Redesigning a minibinder for archaeal RNA polymerase subunit Rpo4

The surface this binder covers on Rpo4, a subunit of archaeal DNA-directed RNA polymerase, is mostly helical, with nonpolar side chains lying among acidic and basic ones. Every structure and outcome here comes from a prediction model, so the effects on binding are presumably reasonable guesses and have not been measured.

Target sequence: MSMSPDRFVPLAEVLDMIKAESESRELNTDQKIALDHSQKLVRLSTAKARELQEALSRLDFVSDAMACKIVDITPSHPDDIRVLFAKERLILEKDHIDQILEVIQEHQ

Starting binder, 89 residues: GLTDAQVLNIRMPLSSDFAAAALKIIFRRMQQMPSPKAKEVAKRYMEKFEKAMRENEGDEEKKAKVLNELLMELLDEEPELVKELERRR

The two are predicted to dock like this:
Amino acid sequence: MSMSPDRFVPLAEVLDMIKAESESRELNTDQKIALDHSQKLVRLSTAKARELQEALSRLDFVSDAMACKIVDITPSHPDDIRVLFAKERLILEKDHIDQILEVIQEHQ
Amino acid sequence: GLTDAQVLNIRMPLSSDFAAAALKIIFRRMQQMPSPKAKEVAKRYMEKFEKAMRENEGDEEKKAKVLNELLMELLDEEPELVKELERRR
């Protein structure tokens, strides 16, 4: 693999890290909040989240940051995609939405 | 790898834009549920959301903190609705 830049870490991976920490010591207040937050939002295993993130990043109109956001939210409807892309410069078209949703469906 | 503190700093609060997007998506899904309670809760939290956006305009860090707290409040106080949302993919 090429020399890798820093990567965007999906919440599924954050959850695993916090859970591992909690097994060896009592979490502080901020860590307990992060654990609770991650547990309520995470829908995919870390392995599945990484696979989806990589697949989404291969779409030429999806940045690495946006791929991570999509993984964390797992949108299921075109309107969800429109909300996520609302501040992006891309003129979002039906074909873009369809490609994203297809990738998500293929990794469920 | 990353230390525990680095992980928490990277992901503990969602950015204001991301937290806002997440809340908007949840509100839309709740408004589409057949439950009148879901619609009522969605309206109440939409009002809280609008107030938070208005009161923290121009302060993205504070806005992010308030929106993350609002998201967690919704998820904690309405667990049956959260379970319903999880079943709807």
């Amino acid at each position: 693999m090429s020399m890798s830049p820093d990567r965007f870490v999906p919440l599924a991976e954050v959850l695993d890290m916090i859970k591992a920490e909690s097994e060896s010591r009592e979490l502080n207040t901020d860590q307990k909040i992060a654990l609770d937050h991650s547990q309520k939002l995470v829908r995919l295993s870390t392995a599945k989240a990484r696979e989806l993130q990589e697949a989404l990043s291969r779409l030429d109109f999806v940045s690495d940051a946006m791929a991570c956001k999509i993984v964390d939210i797992t949108p299921s409807h075109p309107d969800d995609i429109r909300v996520l892309f609302a501040k992006e410069r891309l003129i979002l078209e039906k074909d873009h939405i369809d490609q994203i949703l297809e990738v998500i469906q293929e990794h469920q | 790898g990353l230390t525990d503190a680095q992980v928490l700093n990277i992901r503990m609060p969602l950015s204001s834009d991301f937290a806002a997007a997440a809340l908007k998506i949840i509100f839309r899904r709740m408004q589409q549920m057949p439950s009148p309670k879901a619609k009522e809760v969605a309206k109440r939290y939409m009002e809280k959301f609008e107030k938070a956006m208005r009161e923290n305009e121009g302060d993205e860090e504070k806005k992010a903190k308030v929106l993350n707290e609002l998201l967690m409040e919704l998820l904690d106080e309405e667990p049956e609705l959260v379970k319903e949302l999880e079943r709807r993919r």

Each candidate is made from the best design so far, the parent, and compared with it. All edits are in the binder.

1. What do R11A, in the loop after helix 1, and Q31M, in helix 2, do to binding? They leave predicted binding about unchanged. Binder Arg11 lies against target Leu11 and Val14, hydrogen-bonds to the Val9 backbone and forms a salt bridge with Asp72. Alanine gives all this up, while position 31 makes no lasting contact either way. The pose shifts and binder Ile10 meets target Val14, perhaps compensating. The parent stays.

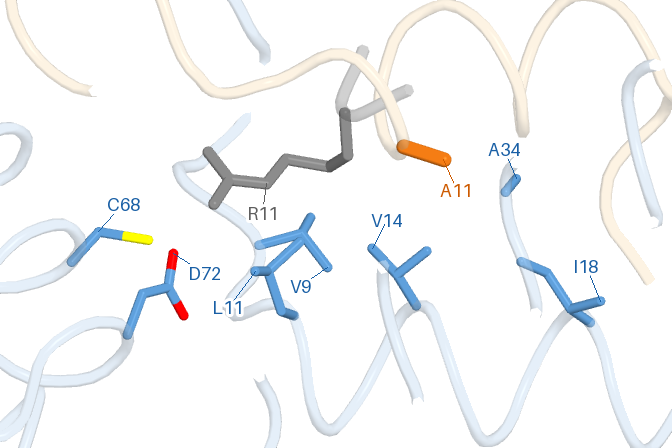
R11A near target Val9, Leu11, Val14 and Asp72, with the old side chain gray, the new one orange and target residues blue. Each close-up shows one of several predicted models, with close polar atoms joined by dashes; the text counts only contacts that most of the models share.

2. Up, down or flat: binding after D76Q, in helix 4? Down, by prediction, and the edit is dropped. Binder Asp76 forms a salt bridge with target Lys40, which neutral glutamine cannot do. That loss may be the cause, but the candidate's placement is too uncertain to read contacts from.

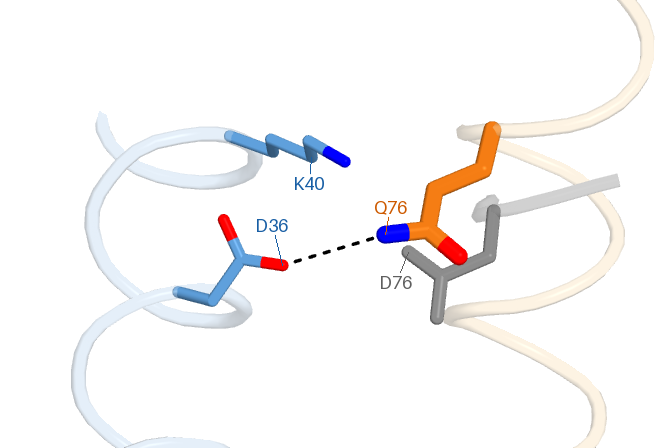
D76Q beside target Asp36 and Lys40.

3. What is the verdict on D17S with F18Y, both in helix 2? Neutral in the model, so neither is kept. Binder position 17 trades a salt bridge with target Lys87 for a hydrogen bond to Lys69. Binder Phe18 rests against target Lys69, Asp72 and Ile73, which the more polar tyrosine only grazes. As the pose shifts, binder Arg11 switches from target Asp72 to Asp30, and gains and losses may cancel.

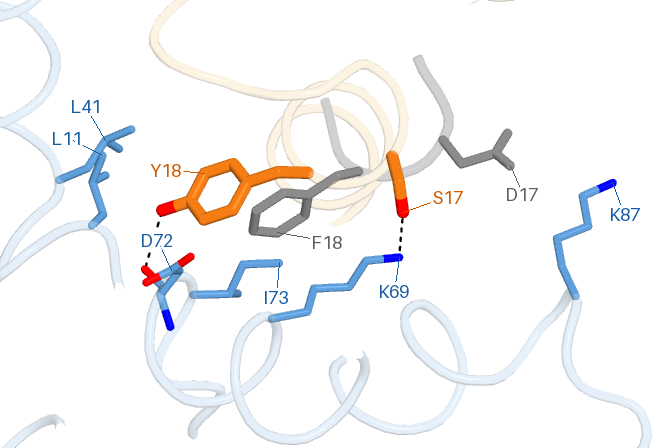
F18Y and D17S with target Lys69, Asp72, Ile73 and Lys87.

4. Can I10G, in the loop after helix 1, out-bind the parent? Yes, it is predicted to, and it becomes the new parent. Binder Ile10 has no lasting contact, and glycine merely brushes target Asp30 and Gln31. The pose shifts, however: binder Leu14 reaches target Leu11, while binder Arg11 leaves target Leu11 and Asp72, and binder Met12 leaves target Ala34. Glycine's flexibility and lack of bulk may let the loop settle better.

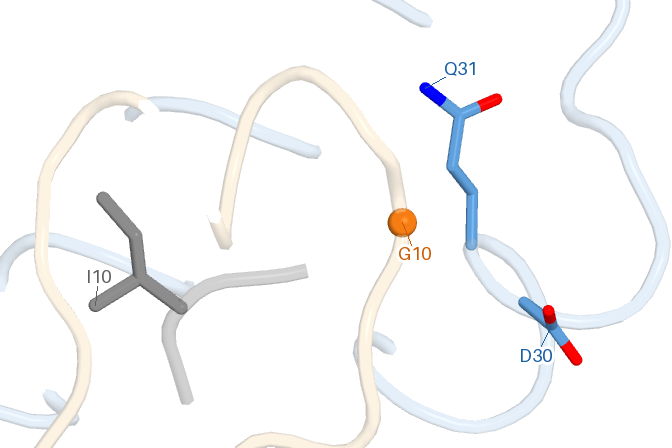
I10G near target Asp30 and Gln31, with the old binder laid onto the new pose.

5. How do D4V, in helix 1, and Q32R, in helix 2, affect binding? They enhance predicted binding, and both carry forward. Binder Asp4 sits near the like charge of target Glu13, whereas valine nestles against target Arg7 and Val9 and makes a backbone hydrogen bond with Arg7. Binder Gln32 has no regular partner, but arginine lies along target His77 and forms salt bridges with Asp79 and Asp80. Binder Phe18 also leaves target Lys69 and gains Leu41. Relieved repulsion and new charge pairing are both plausible, and the credit cannot be divided.

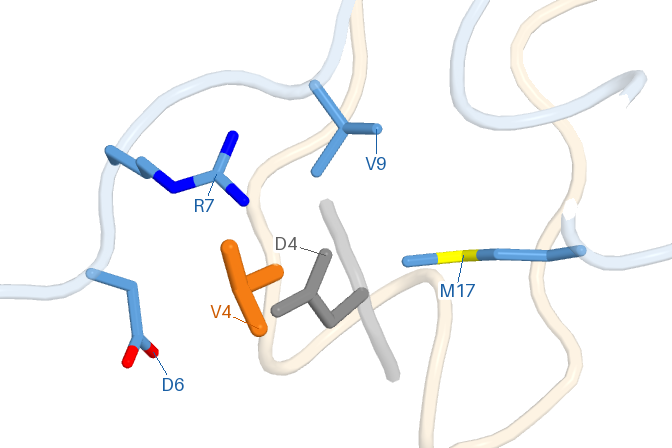
D4V among target Asp6, Arg7, Val9 and Met17.

6. Does binding rise, fall or hold after A21V, in helix 2, and M72Q, in helix 4? It falls sharply in the model, and the parent stays. Valine at binder position 21 meets target Leu84, which alanine only skims. Binder Met72 lies across target His37, Lys40 and Leu41; glutamine hydrogen-bonds to Asp36 and His37 but loses Lys40 and Leu41. Giving up nonpolar contact may be costly, though either edit could be responsible.

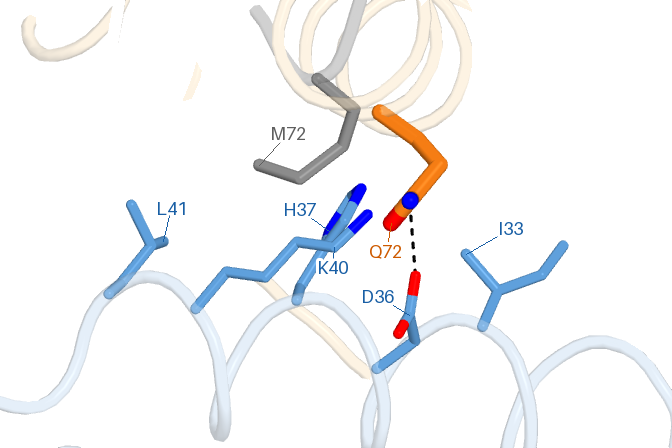
M72Q facing target Asp36, His37, Lys40 and Leu41.

7. How should V4S, in helix 1, with I25L, in helix 2, be judged? Strongly detrimental to predicted binding, so both are discarded. Serine at binder position 4 loses valine's backbone bond to target Arg7 and its close fit against Arg7 and Val9. Leucine at binder position 25 keeps target Ile73 and Asp80 but lets go of Val83. Both edits remove a β-branched nonpolar side chain, and either loosened fit could matter.

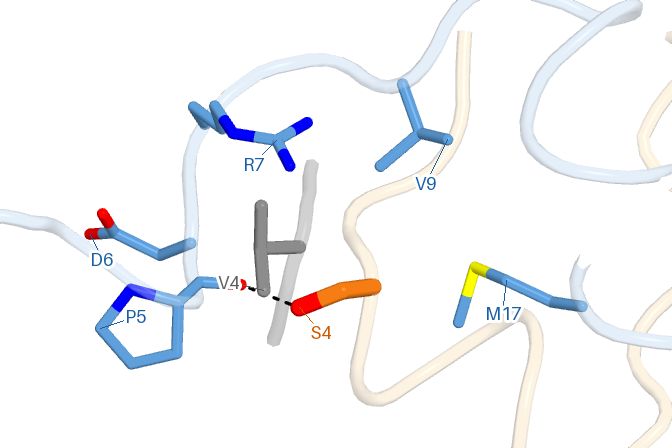
V4S beside target Pro5, Asp6, Arg7, Val9 and Met17.

8. Can the D76E candidate, edited in helix 4, beat the parent? No, it is predicted to fall short and is set aside. Glutamate keeps the salt bridge with target Lys40 but comes near the like charge of target Asp36, and binder Phe18 loses target Leu41. Since glutamine also does worse here, aspartate's short reach seems to matter, and charge alone is not enough.

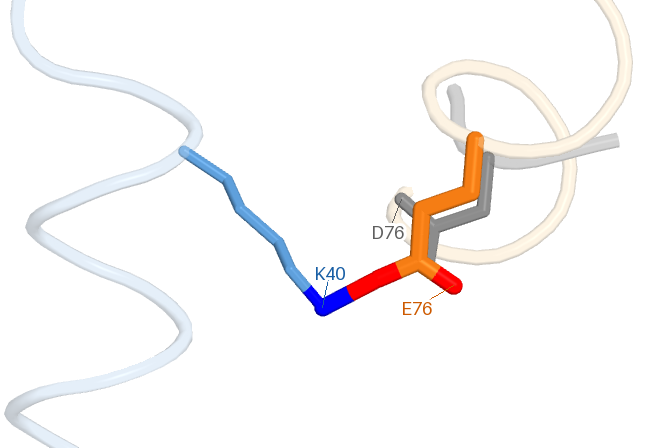
D76E with target Lys40.

9. What does R29K, in helix 2, do to binding? It leaves computed binding much the same and is not adopted. Binder Arg29 hydrogen-bonds to target Ser76 and pairs with Asp80, while lysine hardly reaches either. Binder Arg28 picks up a salt bridge with target Asp80, so a neighboring positive charge may cover the loss.

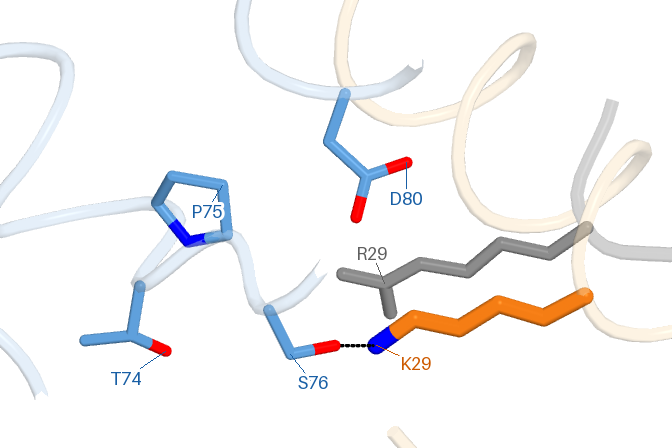
R29K near target Ser76 and Asp80.

10. Up, down or flat: binding after D17Q and R29E, both in helix 2? Far down, by prediction, and neither is kept. In the parent, binder Asp17 pairs with target Lys87, and binder Arg29 with target Asp80. The model cannot place this candidate reliably. An acid facing Asp80 is the likelier culprit, since candidate 3 tolerates losing Asp17, but neither edit is tested alone.

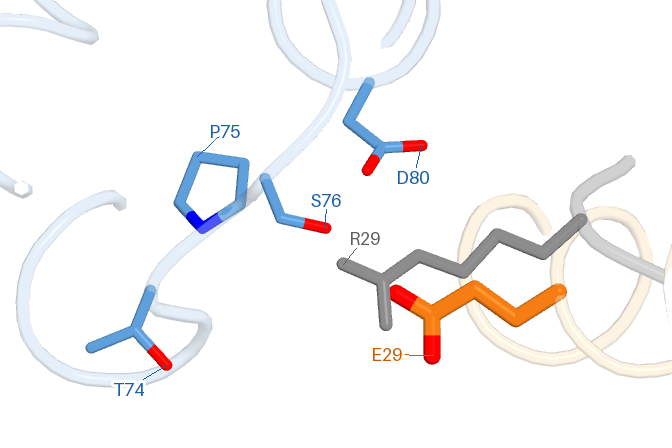
R29E near target Ser76 and Asp80.

11. What is the verdict on L14M, in the loop before helix 2? Neutral for predicted binding, and the parent stays. Binder Leu14 leans on target His37, and the longer, flexible methionine also reaches Leu11 and Leu41. The added contact brings no clear benefit.

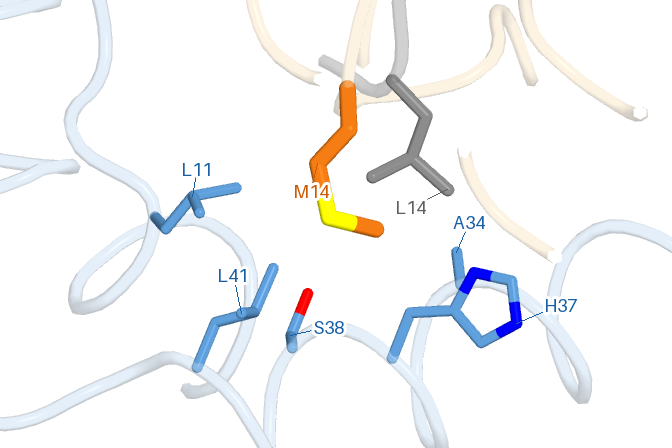
L14M among target Leu11, His37 and Leu41.

12. Can L14F, at the same loop position, out-bind the parent? No, the model has them about tied, so leucine remains. The ring extends beyond target His37 to Leu11, Ser38 and Leu41. This site appears to accept nonpolar side chains of several shapes without rewarding size.

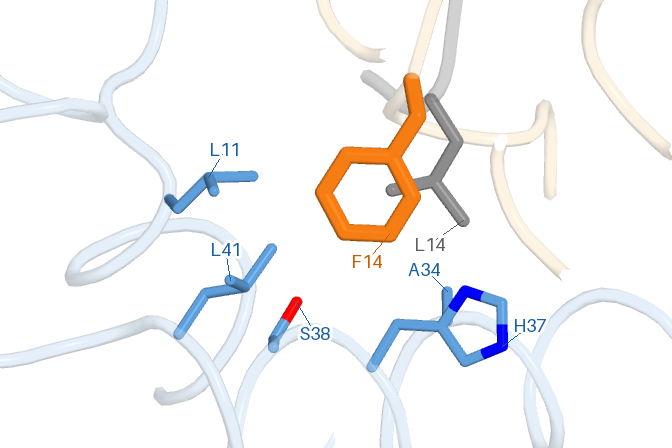
L14F among target Leu11, His37, Ser38 and Leu41.

13. How do M12N, in the loop after helix 1, and I25L, in helix 2, affect binding? They impair predicted binding and are dropped. Binder Met12 covers target Ala34, which the shorter, polar asparagine scarcely meets. Binder Leu25 this time keeps target Ile73, Asp80 and Val83, and the binder's N-terminal end gains hydrogen bonds to target Asp6. The contacts point toward position 12, but I25L appears in both this setback and candidate 7, so it remains suspect.

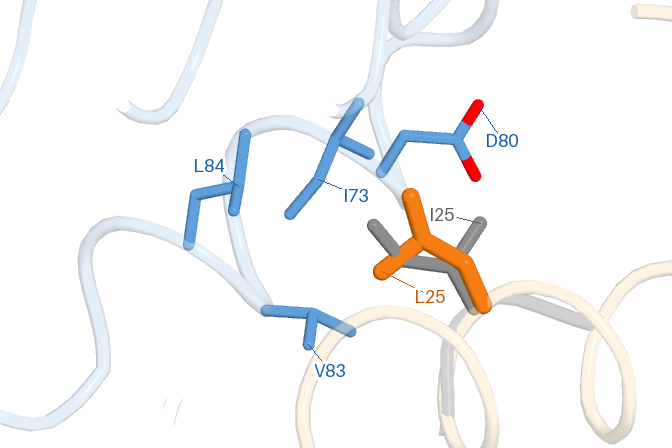
I25L against target Ile73, Asp80, Val83 and Leu84.

14. Does binding rise, fall or hold after M72H, in helix 4? It is predicted to fall steeply, and methionine stays. Histidine hydrogen-bonds to target Asp36 and still touches His37 and Lys40, but loses Leu41. Binder Pro13 also comes away from target Leu11 and Val14. This lone edit echoes the glutamine of candidate 6, suggesting that a hydrogen bond cannot replace methionine's nonpolar reach to Leu41.

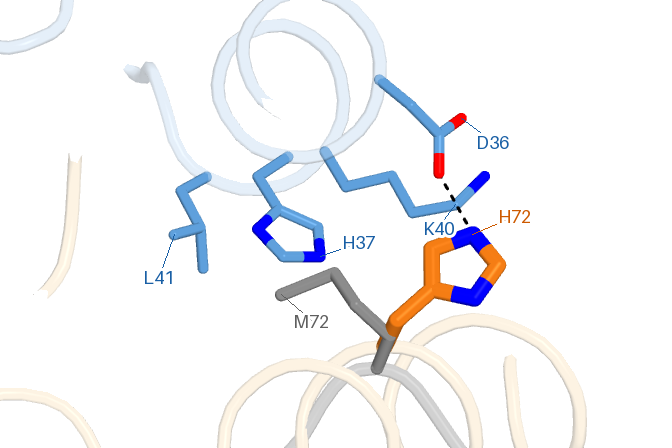
M72H facing target Asp36, His37, Lys40 and Leu41.

15. How should A5R, in helix 1, with A21S, in helix 2, be judged? Beneficial in the model, making this the new parent. Both binder alanines make only glancing contact. Arg5 now forms a salt bridge and a backbone hydrogen bond with target Asp6, which binder Thr3 also engages. Ser21 adds a small hydroxyl that hydrogen-bonds to target Lys69. Each edit finds a complementary polar partner, and either or both may account for the gain.

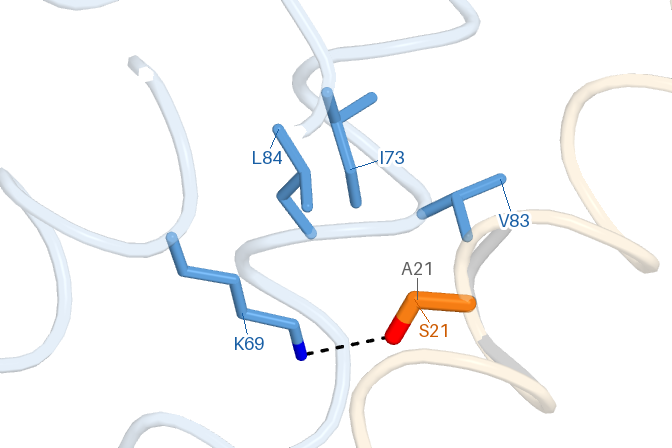
A21S with target Lys69, Ile73, Val83 and Leu84.

16. Can L2I, in the N-terminal loop, beat the parent? No, it is a predicted near tie and is not kept. Either residue makes a backbone-to-backbone hydrogen bond with target Val9, which probably explains why the side chain matters little.

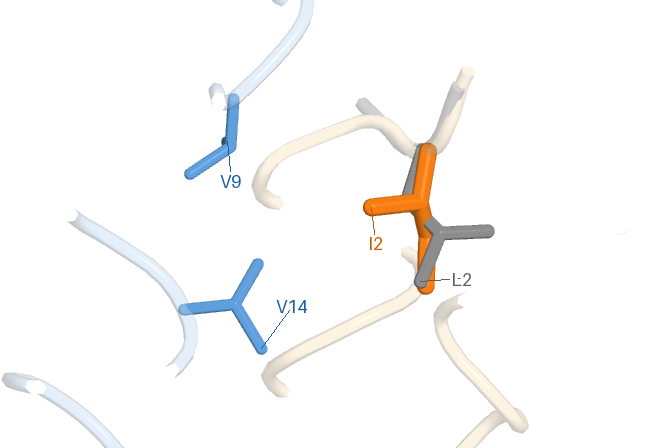
L2I near target Val9 and Val14.

17. What do L14F, in the loop before helix 2, and K65R, in helix 4, do to binding? They leave computed binding about level, and the parent stays. Binder Leu14 already touches target Leu11, His37 and Leu41 in this parent, and phenylalanine does the same. Binder Lys65 only brushes target Asp30, and arginine finds no lasting partner, so neither seems to add much.

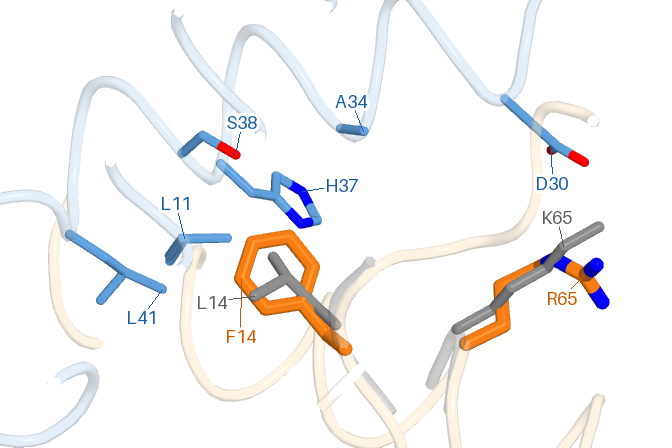
L14F and K65R with target Leu11, Asp30, His37 and Leu41.

The best design is candidate 15, carrying D4V, A5R, I10G, A21S and Q32R. It is predicted to bind far better than the starting design, and its interface is modelled with confidence.

Final binder: GLTVRQVLNGRMPLSSDFAASALKIIFRRMQRMPSPKAKEVAKRYMEKFEKAMRENEGDEEKKAKVLNELLMELLDEEPELVKELERRR

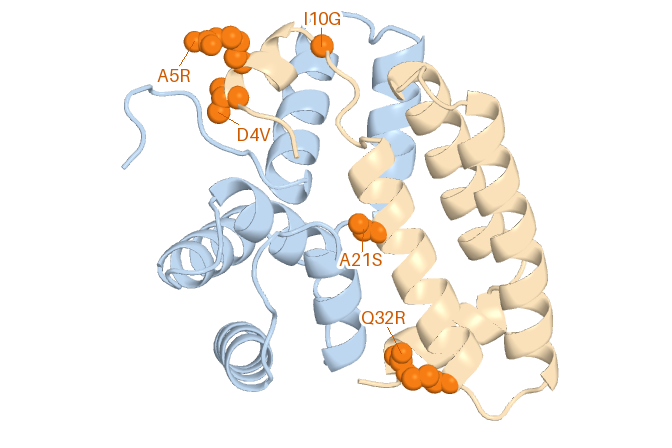
The final complex, with the target pale blue, the binder pale orange and side chains that differ from the start as orange spheres.

For this target, the predictions favor nonpolar contact backed by well-matched charges. Target Leu11, His37 and Leu41 take a nonpolar residue at binder position 14, where leucine suffices, and binder Phe18 and Met72 also cover Leu41. Binder Ile25 fits target Ile73, Val83 and Leu84, while binder Met12 covers target Ala34. In the binder loop, glycine is favored over isoleucine at position 10.

Target Asp79 and Asp80 suit basic side chains at binder positions 28, 29 and 32, and target Lys40 suits the short acid Asp76. With evidence only from paired edits, the predictions also favor binder Val4 against target Arg7 and Val9, binder Arg5 at target Asp6, and binder Ser21 at target Lys69.

They argue against polar replacements for binder Met72 and longer ones for binder Asp76. Less certainly, they disfavor an acid at binder position 29, small polar residues at 4 and 12, and leucine at 25.